# A nanobody against a helical patch of a DUF4286 protein

How do you grip a surface where oily and charged side chains sit side by side? Our site is built from helices, with valine and aromatic rings close to carboxylates, a lysine and several polar groups. Covering carbon can pay, but covering a polar group means replacing the water it loses. The target is a DUF4286 domain-containing protein from Bergeyella zoohelcum, possibly just one domain of it, and the binder is a nanobody of 119 residues.

Target sequence: MAILSVSFHATPEKIEDWKVYLQGSVMPWAKNFCGEKRVLLSEIETEVVAEGKNYNLLLFFDNATLRNHFFDEKIALLIKDITATFGNEVMVFPSKLNQI

Starting nanobody: QVQLVESGGGLVQAGGSLRLSCTASGRGITFDLMAWFRQAPGKEREFLATVNLNTGSIYYMDSVKGRFTISRDKGKNTVYLQMDSLKPEDTAVYYCTAYSKSAGGRIYWGQGTQVTVSS

Predicted starting complex, target first:
């Protein structure tokens, strides 16, 4: 099992619009490629009134080859689409995770 | 120039049903995705369901799966939310949203329609 973690930061001005795109575009897209049980979306908890909100998307793959292929082909396209819609108001931080 | 017109809200008894509709319009604009949110008094807006207007693909939040059904009218930029087995906890303002790539990736919000579920 190989993991891709994608974190997002949305500024206060764009939180509500980001939720529309995240739930309406990103989540169906992720579930279509990985399978419904292989996608986990979380809001990252913070103790203070933060400027904006942070989210994490975990994607689970059978092996690192499949995860790396998805990363190389699909994540760049996702970032391009998010940037076209939100500019710098949503930042995207992908990470390849290995179980230890 | 973009208009989202919501309808179908109102007062209903617990256990009852309502059907909301929303039509998105804008000259020279195509819409790719429509969604429903709601906001109860004193709470954050909550995502409910979405439909891709091009493919018909649908996604629901788990909290409404099985009770609410989203559907679309192909070619009319219209989305519906059928709400069954309504509970007082469903009392909220329901908002329609629409996303358009052709409008530069813009997201539009309706004015909202009140749904009140009495016990």
């Amino acid at each position: 099992m190989a993991i891709l973690s994608v974190s997002f930061h949305a500024t206060p001005e764009k939180i509500e619009d980001w939720k529309v795109y995240l739930q309406g575009s990103v989540m169906p897209w992720a579930k279509n490629f990985c399978g419904e049980k292989r996608v986990l979306l979380s809001e990252i908890e913070t103790e203070v009134v933060a400027e904006g909100k942070n989210y994490n998307l975990l994607l689970f793959f059978d092996n690192a080859t499949l995860r790396n292929h998805f990363f190389d082909e699909k994540i760049a396209l996702l970032i391009k689409d998010i940037t076209a819609t939100f500019g710098n108001e949503v930042m995207v931080f992908p990470s390849k995770l290995n179980q230890i | 120039q973009v208009q989202l017109v919501e309808s179908g809200g109102g007062l209903v008894q617990a256990g009852g049903s309502l059907r909301l509709s929303c039509t998105a319009s804008g000259r020279g604009i195509t819409f790719d995705l429509m969604a429903w949110f709601r906001q109860a008094p004193g709470k954050e807006r909550e995502f409910l369901a979405t439909v891709n207007l091009n493919t018909g693909s649908i996604y629901y939040m788990d909290s409404v799966k099985g009770r609410f059904t989203i559907s679309r009218d192909k070619g009319k930029n219209t989305v519906y939310l059928q709400m069954d087995s309504l509970k007082p906890e469903d009392t909220a303002v329901y908002y329609c949203t629409a996303y358009s790539k052709s409008a530069g990736g813009r997201i539009y919000w309706g004015q909202g329609t009140q749904v009140t579920v009495s016990s």

Everything here, structures and binding effects alike, is computed rather than measured. Numbering runs sequentially along each chain, with no antibody scheme.

At the outset, the nanobody's framework residues F37 and W109 lie against the target's V20, CDR1 and CDR2 meet the target around G24 and P28, and CDR3 reaches its Y21, T85 and F86. At each step a script mutates the running best, initially this starting design.

## Along the helix from the target's D17 to G24

We begin with two mutations, L to S at position 33 in CDR1 and I to Y at position 107 in CDR3. The leucine rests on the target's G24, and the isoleucine on its D17, V20 and F86. This variant is predicted to be a far weaker binder than the running best. No reliable pose emerges. Serine may leave a gap, or tyrosine may bury an unpaired hydroxyl, but we cannot separate the two effects. We keep the starting design.

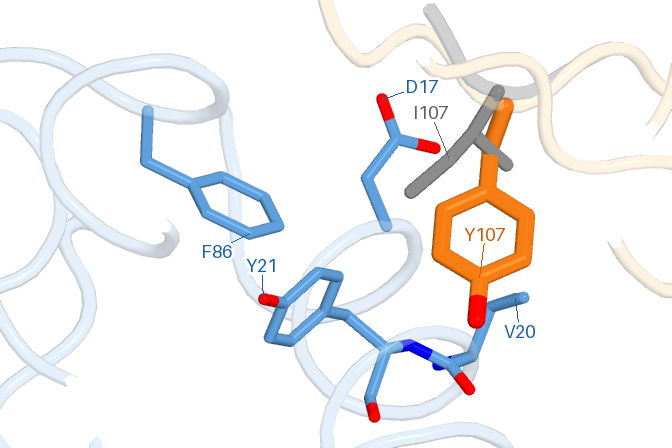
I to Y at position 107, laid onto the earlier pose near the target's D17, V20, Y21 and F86, with the old side chain gray, the new one orange and target residues blue. Here and below, any dashes link polar atoms that lie close in one sampled model; only those that persist from model to model count as bonds in the text.

Next comes T to R at position 50, a CDR2 threonine that also lies against the target's G24. Here predicted binding goes down sharply. The model cannot place the variant with confidence. Glycine lets a partner come very close to the helix, so there is probably little room for a long arginine. The threonine stays.

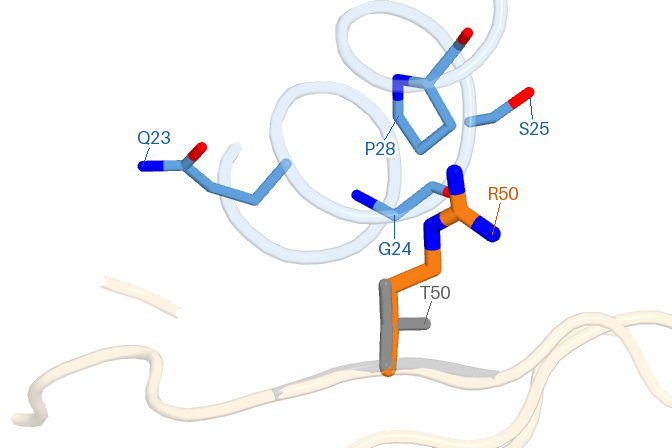
T to R at position 50, superimposed on the earlier pose beside the target's Q23, G24, S25 and P28.

## CDR3 and the target's second helical stretch

Now take Y to T at position 99. This tyrosine leans on the target's Y21 and hydrogen-bonds to its T85. Predicted affinity afterwards stands far below that of the running best. There is no trustworthy pose to inspect. Threonine has a hydroxyl too, but presumably lacks the reach and the flat ring needed to link those target residues. We retain the tyrosine.

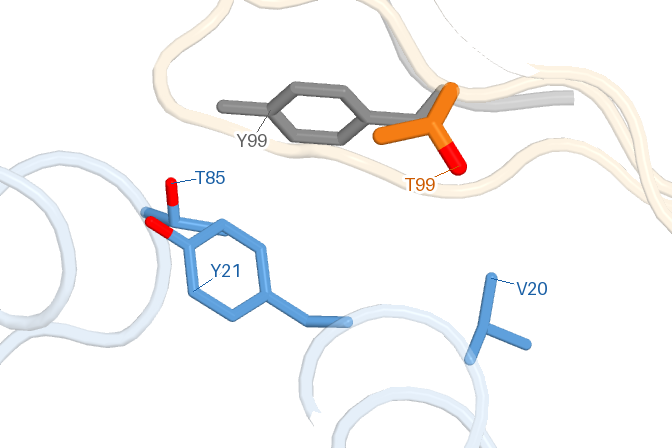
Y to T at position 99, laid onto the earlier pose with the target's V20, Y21 and T85.

The following step is K to Q at position 101, where the lysine only grazes the target's D81. Think of this one as a large downgrade to predicted binding. The complex has no dependable pose, and so faint a contact does not explain why. Longer-range attraction or the shape of the loop might matter. The lysine stays.

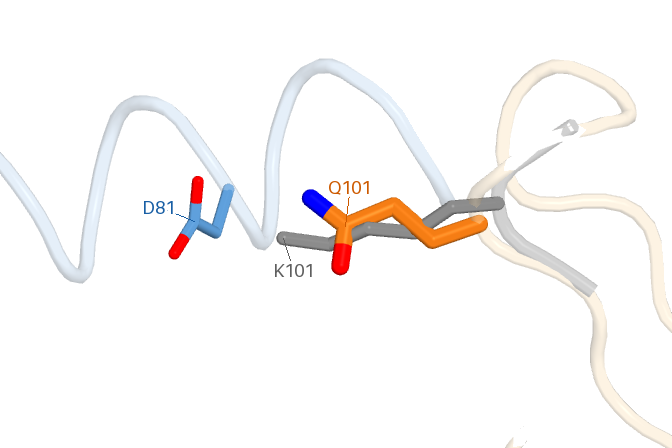
K to Q at position 101, near the target's D81.

Further along CDR3, we pair G to S at position 105 with R to K at position 106. The glycine just brushes the target's T85, and the arginine has no lasting contact. Together, these mutations yield a much tighter binder in the prediction. S105 now sits against the target's T85, while K106 remains unengaged. Serine may add contact surface and steady a flexible loop, although neither mutation is tested alone. Both go into the new running best.

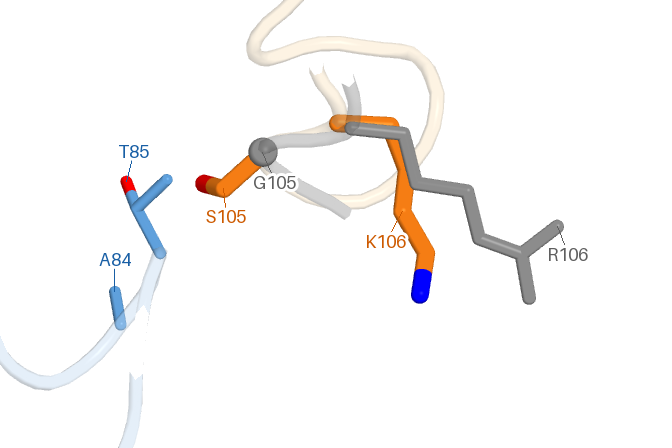
G to S at position 105 and R to K at position 106, with the target's A84 and T85.

## The middle of the interface

Back in CDR2, we try T to M at position 50, replacing the threonine next to the target's G24. The methionine variant is modelled as a far weaker binder than the running best. It finds no convincing pose. Methionine is uncharged, so arginine's charge is unlikely to be the whole story here. Excess length, or losing threonine's compact branched shape, fits both results. We keep T50.

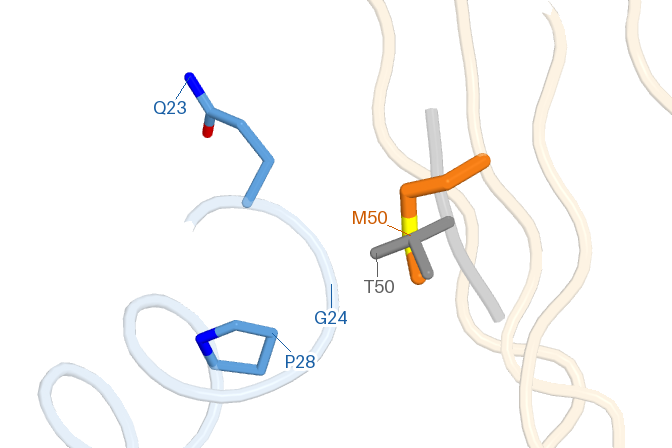
T to M at position 50, beside the target's Q23, G24 and P28.

Now we combine Y to Q at position 99 with I to R at position 107. The tyrosine links the target's Y21 and T85, and the isoleucine covers its D17, V20 and F86. With this pair, computed binding goes down. Q99 scarcely reaches the target's Y21, and R107 forms a salt bridge with D17 but leaves V20 and F86. The pose shifts, and the binder's L33, R45 and T97 lose contacts while F47 and Y59 gain some. The new ion pair apparently cannot repay the lost packing, though we cannot apportion the cost. Neither mutation is kept.

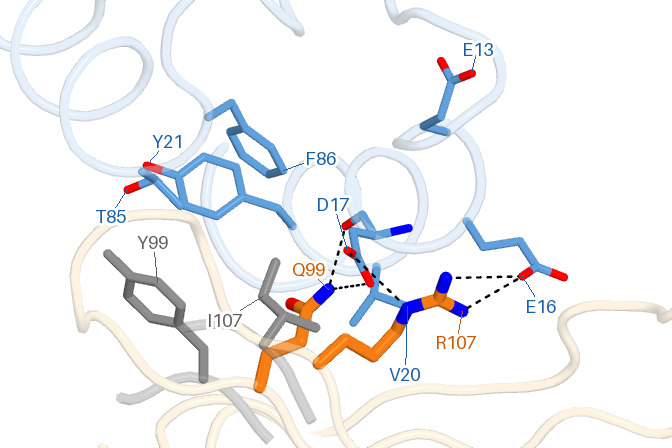
I to R at position 107 and Y to Q at position 99, among the target's E13, E16, D17, V20, Y21, T85 and F86.

## The rim, on the CDR3 and CDR2 sides

Consider S to R at position 105, where the serine touches the target's T85. Affinity is now expected to stand above that of the running best. The arginine lies along the target's A84 and T85 and forms a salt bridge with D81. Elsewhere, the binder's Y99 settles against T85, F47 meets V20 and Y59 hydrogen-bonds to Q23, while T97 loses V20. The longer side chain probably helps by covering more of this edge, perhaps aided by its charge. We carry R105 forward.

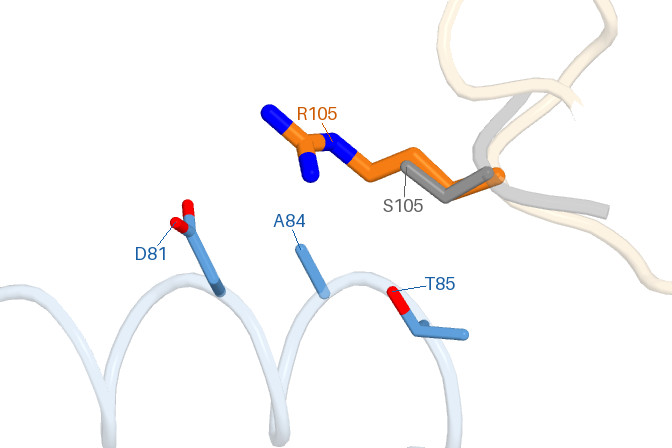
S to R at position 105, with the target's D81, A84 and T85.

Over in CDR2 comes Y to T at position 59. In the running best, this tyrosine rests against the target's Q23 and hydrogen-bonds to it. Think of the mutation as neutral for predicted binding. Threonine still touches Q23 and bonds to its backbone. The binder's I107 gains contact with the target's V20 as F47 loses it, and R105 lets go of D81. A smaller polar side chain seems sufficient here, but with no gain, Y59 stays.

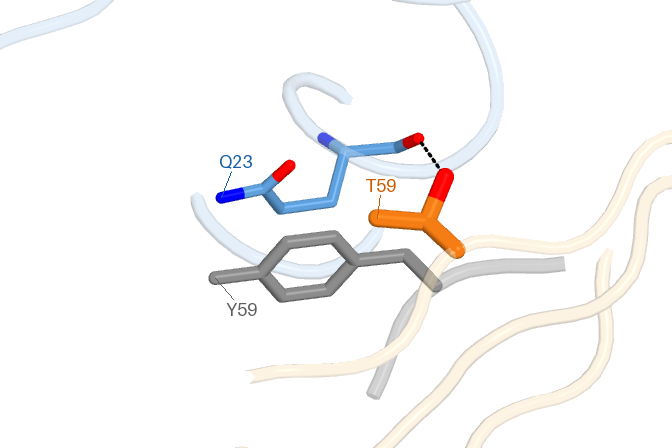
Y to T at position 59, next to the target's Q23.

Then we make R to H at position 105, replacing the arginine that covers the target's A84 and T85 and pairs with D81. This yields a binder predicted to be about equivalent to the running best. Histidine keeps A84 and T85 but lacks the salt bridge. The pose moves: the binder's E44 pairs with the target's K19 and K53, while L33 and A35 come off V20. Coverage may matter more than charge at 105, though the rearrangement blurs the comparison. We keep the arginine.

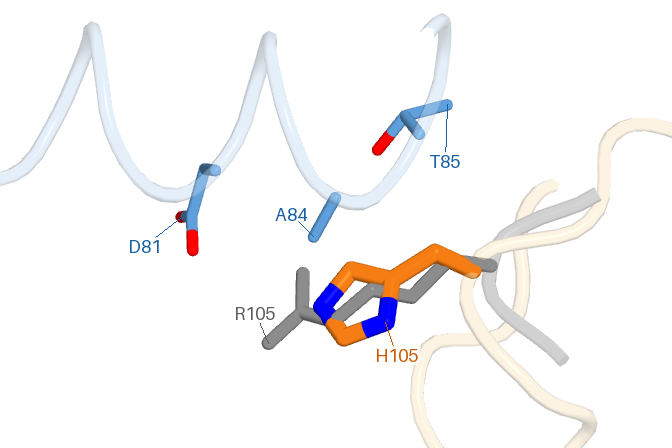
R to H at position 105, near the target's D81, A84 and T85.

Next is S to D at position 57, a CDR2 serine lying against the target's P28. The aspartate variant is no different from the running best in modelled binding, or nearly so. It keeps that same contact. The carboxylate probably stays in water, neither paying for burial nor finding a partner. S57 remains.

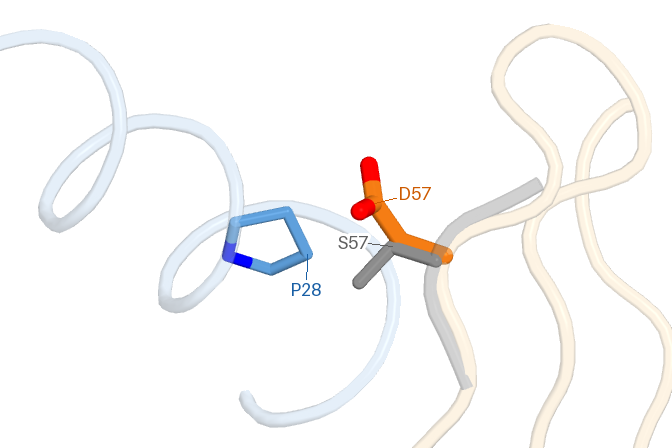
S to D at position 57, beside the target's P28.

## Around the target's Q23, Y21 and F86

Here we put T to Y at position 50 together with I to P at position 107. By now the threonine contacts the target's Q23, and the isoleucine its D17 and F86. Predicted binding drops steeply. The model offers no credible pose. Tyrosine could crowd the helix, and proline could distort CDR3, but this pair cannot tell us which happens. Both are discarded.

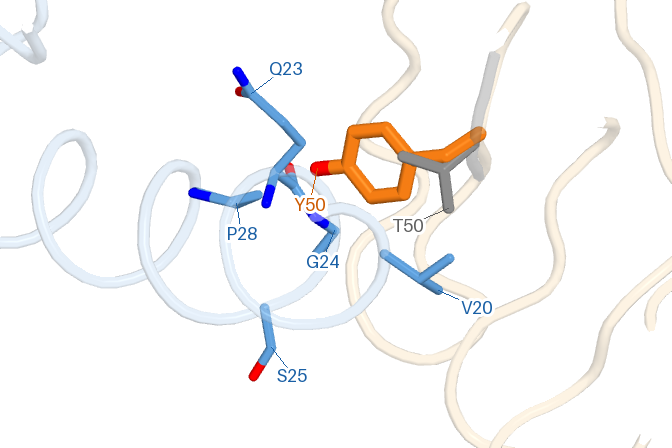
T to Y at position 50, laid onto the earlier pose by the target's V20, Q23, G24, S25 and P28.

We then take T to Y at position 50 alone, again replacing the threonine against the target's Q23. Computed affinity stands far below that of the running best. The pose is again unresolved. So tyrosine is enough to cause a large loss, and proline's effect remains unknown. Charged, oily and aromatic replacements have all fared badly at 50, and all are larger than threonine, which suggests a tight space. T50 stays.

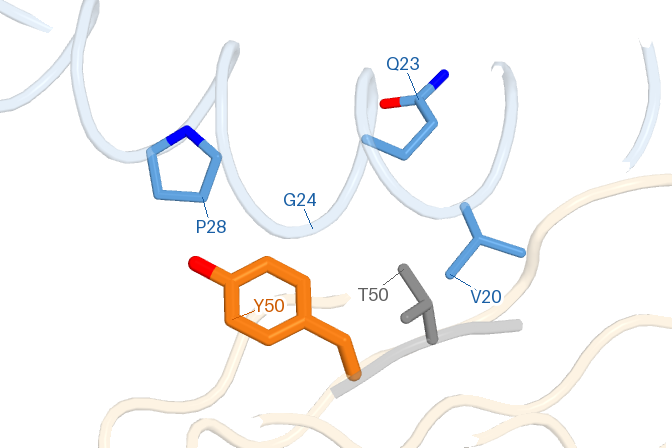
T to Y at position 50, with the target's V20, Q23, G24 and P28.

We revisit Y to T at position 99, now with R105 and K106 in place. The tyrosine contacts the target's Y21 and T85 and hydrogen-bonds to the latter. Count this as a major downgrade to expected binding. Once more, no pose can be trusted. The gains elsewhere in CDR3 apparently cannot stand in for the ring and its hydroxyl, so we keep Y99.

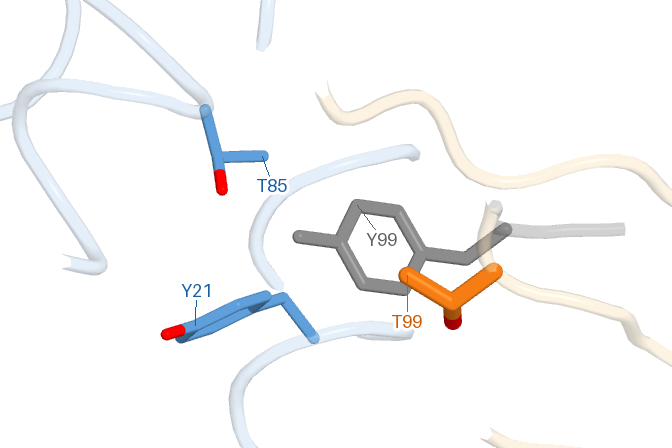
Y to T at position 99, near the target's Y21 and T85.

Now comes I to F at position 107, where the isoleucine touches the target's D17 and F86. This mutation yields a binder predicted to hold the target more tightly. Phenylalanine keeps those contacts and adds V20 and Y21. Its broad ring likely fills this hydrophobic patch more completely. That also makes ring size alone a poor explanation for our first step, although tyrosine's hydroxyl remains a suspect alongside the serine at 33. F107 joins the running best.

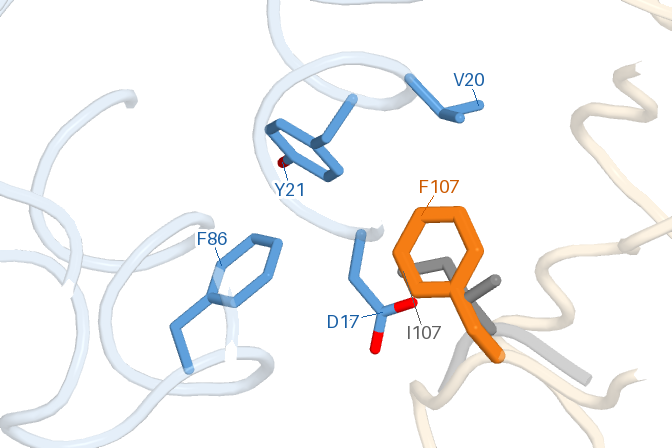
I to F at position 107, among the target's D17, V20, Y21 and F86.

At the same site we try F to R at position 107, replacing the ring that spans the target's D17, V20, Y21 and F86. The arginine variant is a weaker binder than the running best, by prediction. It keeps only D17, with which it forms a salt bridge. The binder's K101 pairs with the target's D81 and R105 bonds to T85, but R45, F47 and T50 lose contacts. With arginine isolated this time, we can infer that hydrophobic coverage is worth more here than an ion pair. F107 stays.

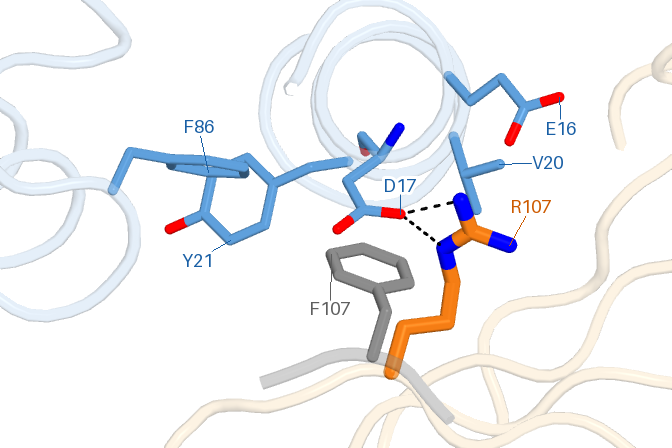
F to R at position 107, with the target's E16, D17, V20, Y21 and F86.

Returning to CDR2, we make Y to H at position 59, where the tyrosine touches and hydrogen-bonds to the target's Q23. Modelled binding essentially stays put. Histidine preserves both interactions. As with threonine, another side chain capable of hydrogen bonding seems able to do the job. We retain the tyrosine.

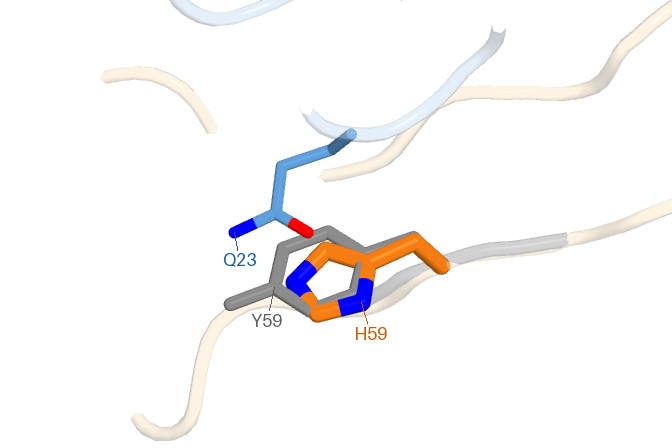
Y to H at position 59, beside the target's Q23.

## The whole interface

The best design overall carries G to R at position 105, reached through serine, R to K at position 106 and I to F at position 107. Its interface is modelled with confidence, and it is predicted to bind far better than the starting nanobody.

Final nanobody: QVQLVESGGGLVQAGGSLRLSCTASGRGITFDLMAWFRQAPGKEREFLATVNLNTGSIYYMDSVKGRFTISRDKGKNTVYLQMDSLKPEDTAVYYCTAYSKSAGRKFYWGQGTQVTVSS

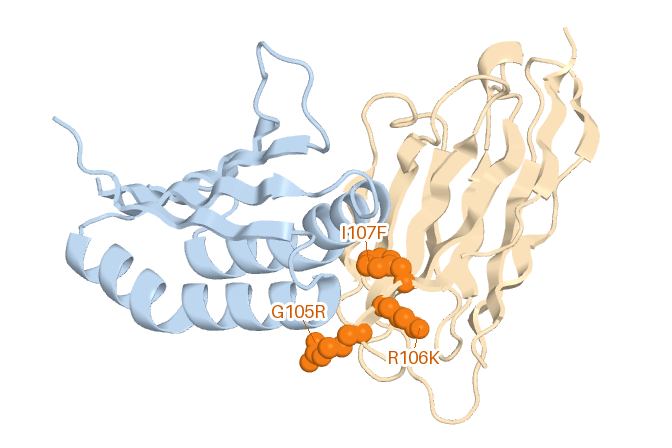
The whole final complex, with the target pale blue, the binder pale orange and side chains that differ from the start as orange spheres.

So what does this target want? The predictions favor nonpolar coverage of its V20, Y21 and F86. That means phenylalanine at binder position 107, and tyrosine at 99 to meet the target's Y21 and hydrogen-bond to T85. The binder's L33, A35, F37 and F47 surround V20, while R45 pairs with the target's E16 and W109 bonds to D17. None of these supporting residues is tested alone.

At the rim, the predictions favor a side chain at binder position 105 long enough to cover the target's A84, with arginine and histidine about equal. The salt bridge from 105 to D81 appears optional and is absent from the final model. Position 59 accepts tyrosine, threonine or histidine, each bonding to the target's Q23, and 57 accepts serine or aspartate.

Finally, the predictions favor keeping the compact threonine at binder position 50 and, for reasons the contacts leave unclear, the lysine at 101. They argue against enlarging 50, shrinking 99, or giving up hydrophobic packing at 107 for a salt bridge.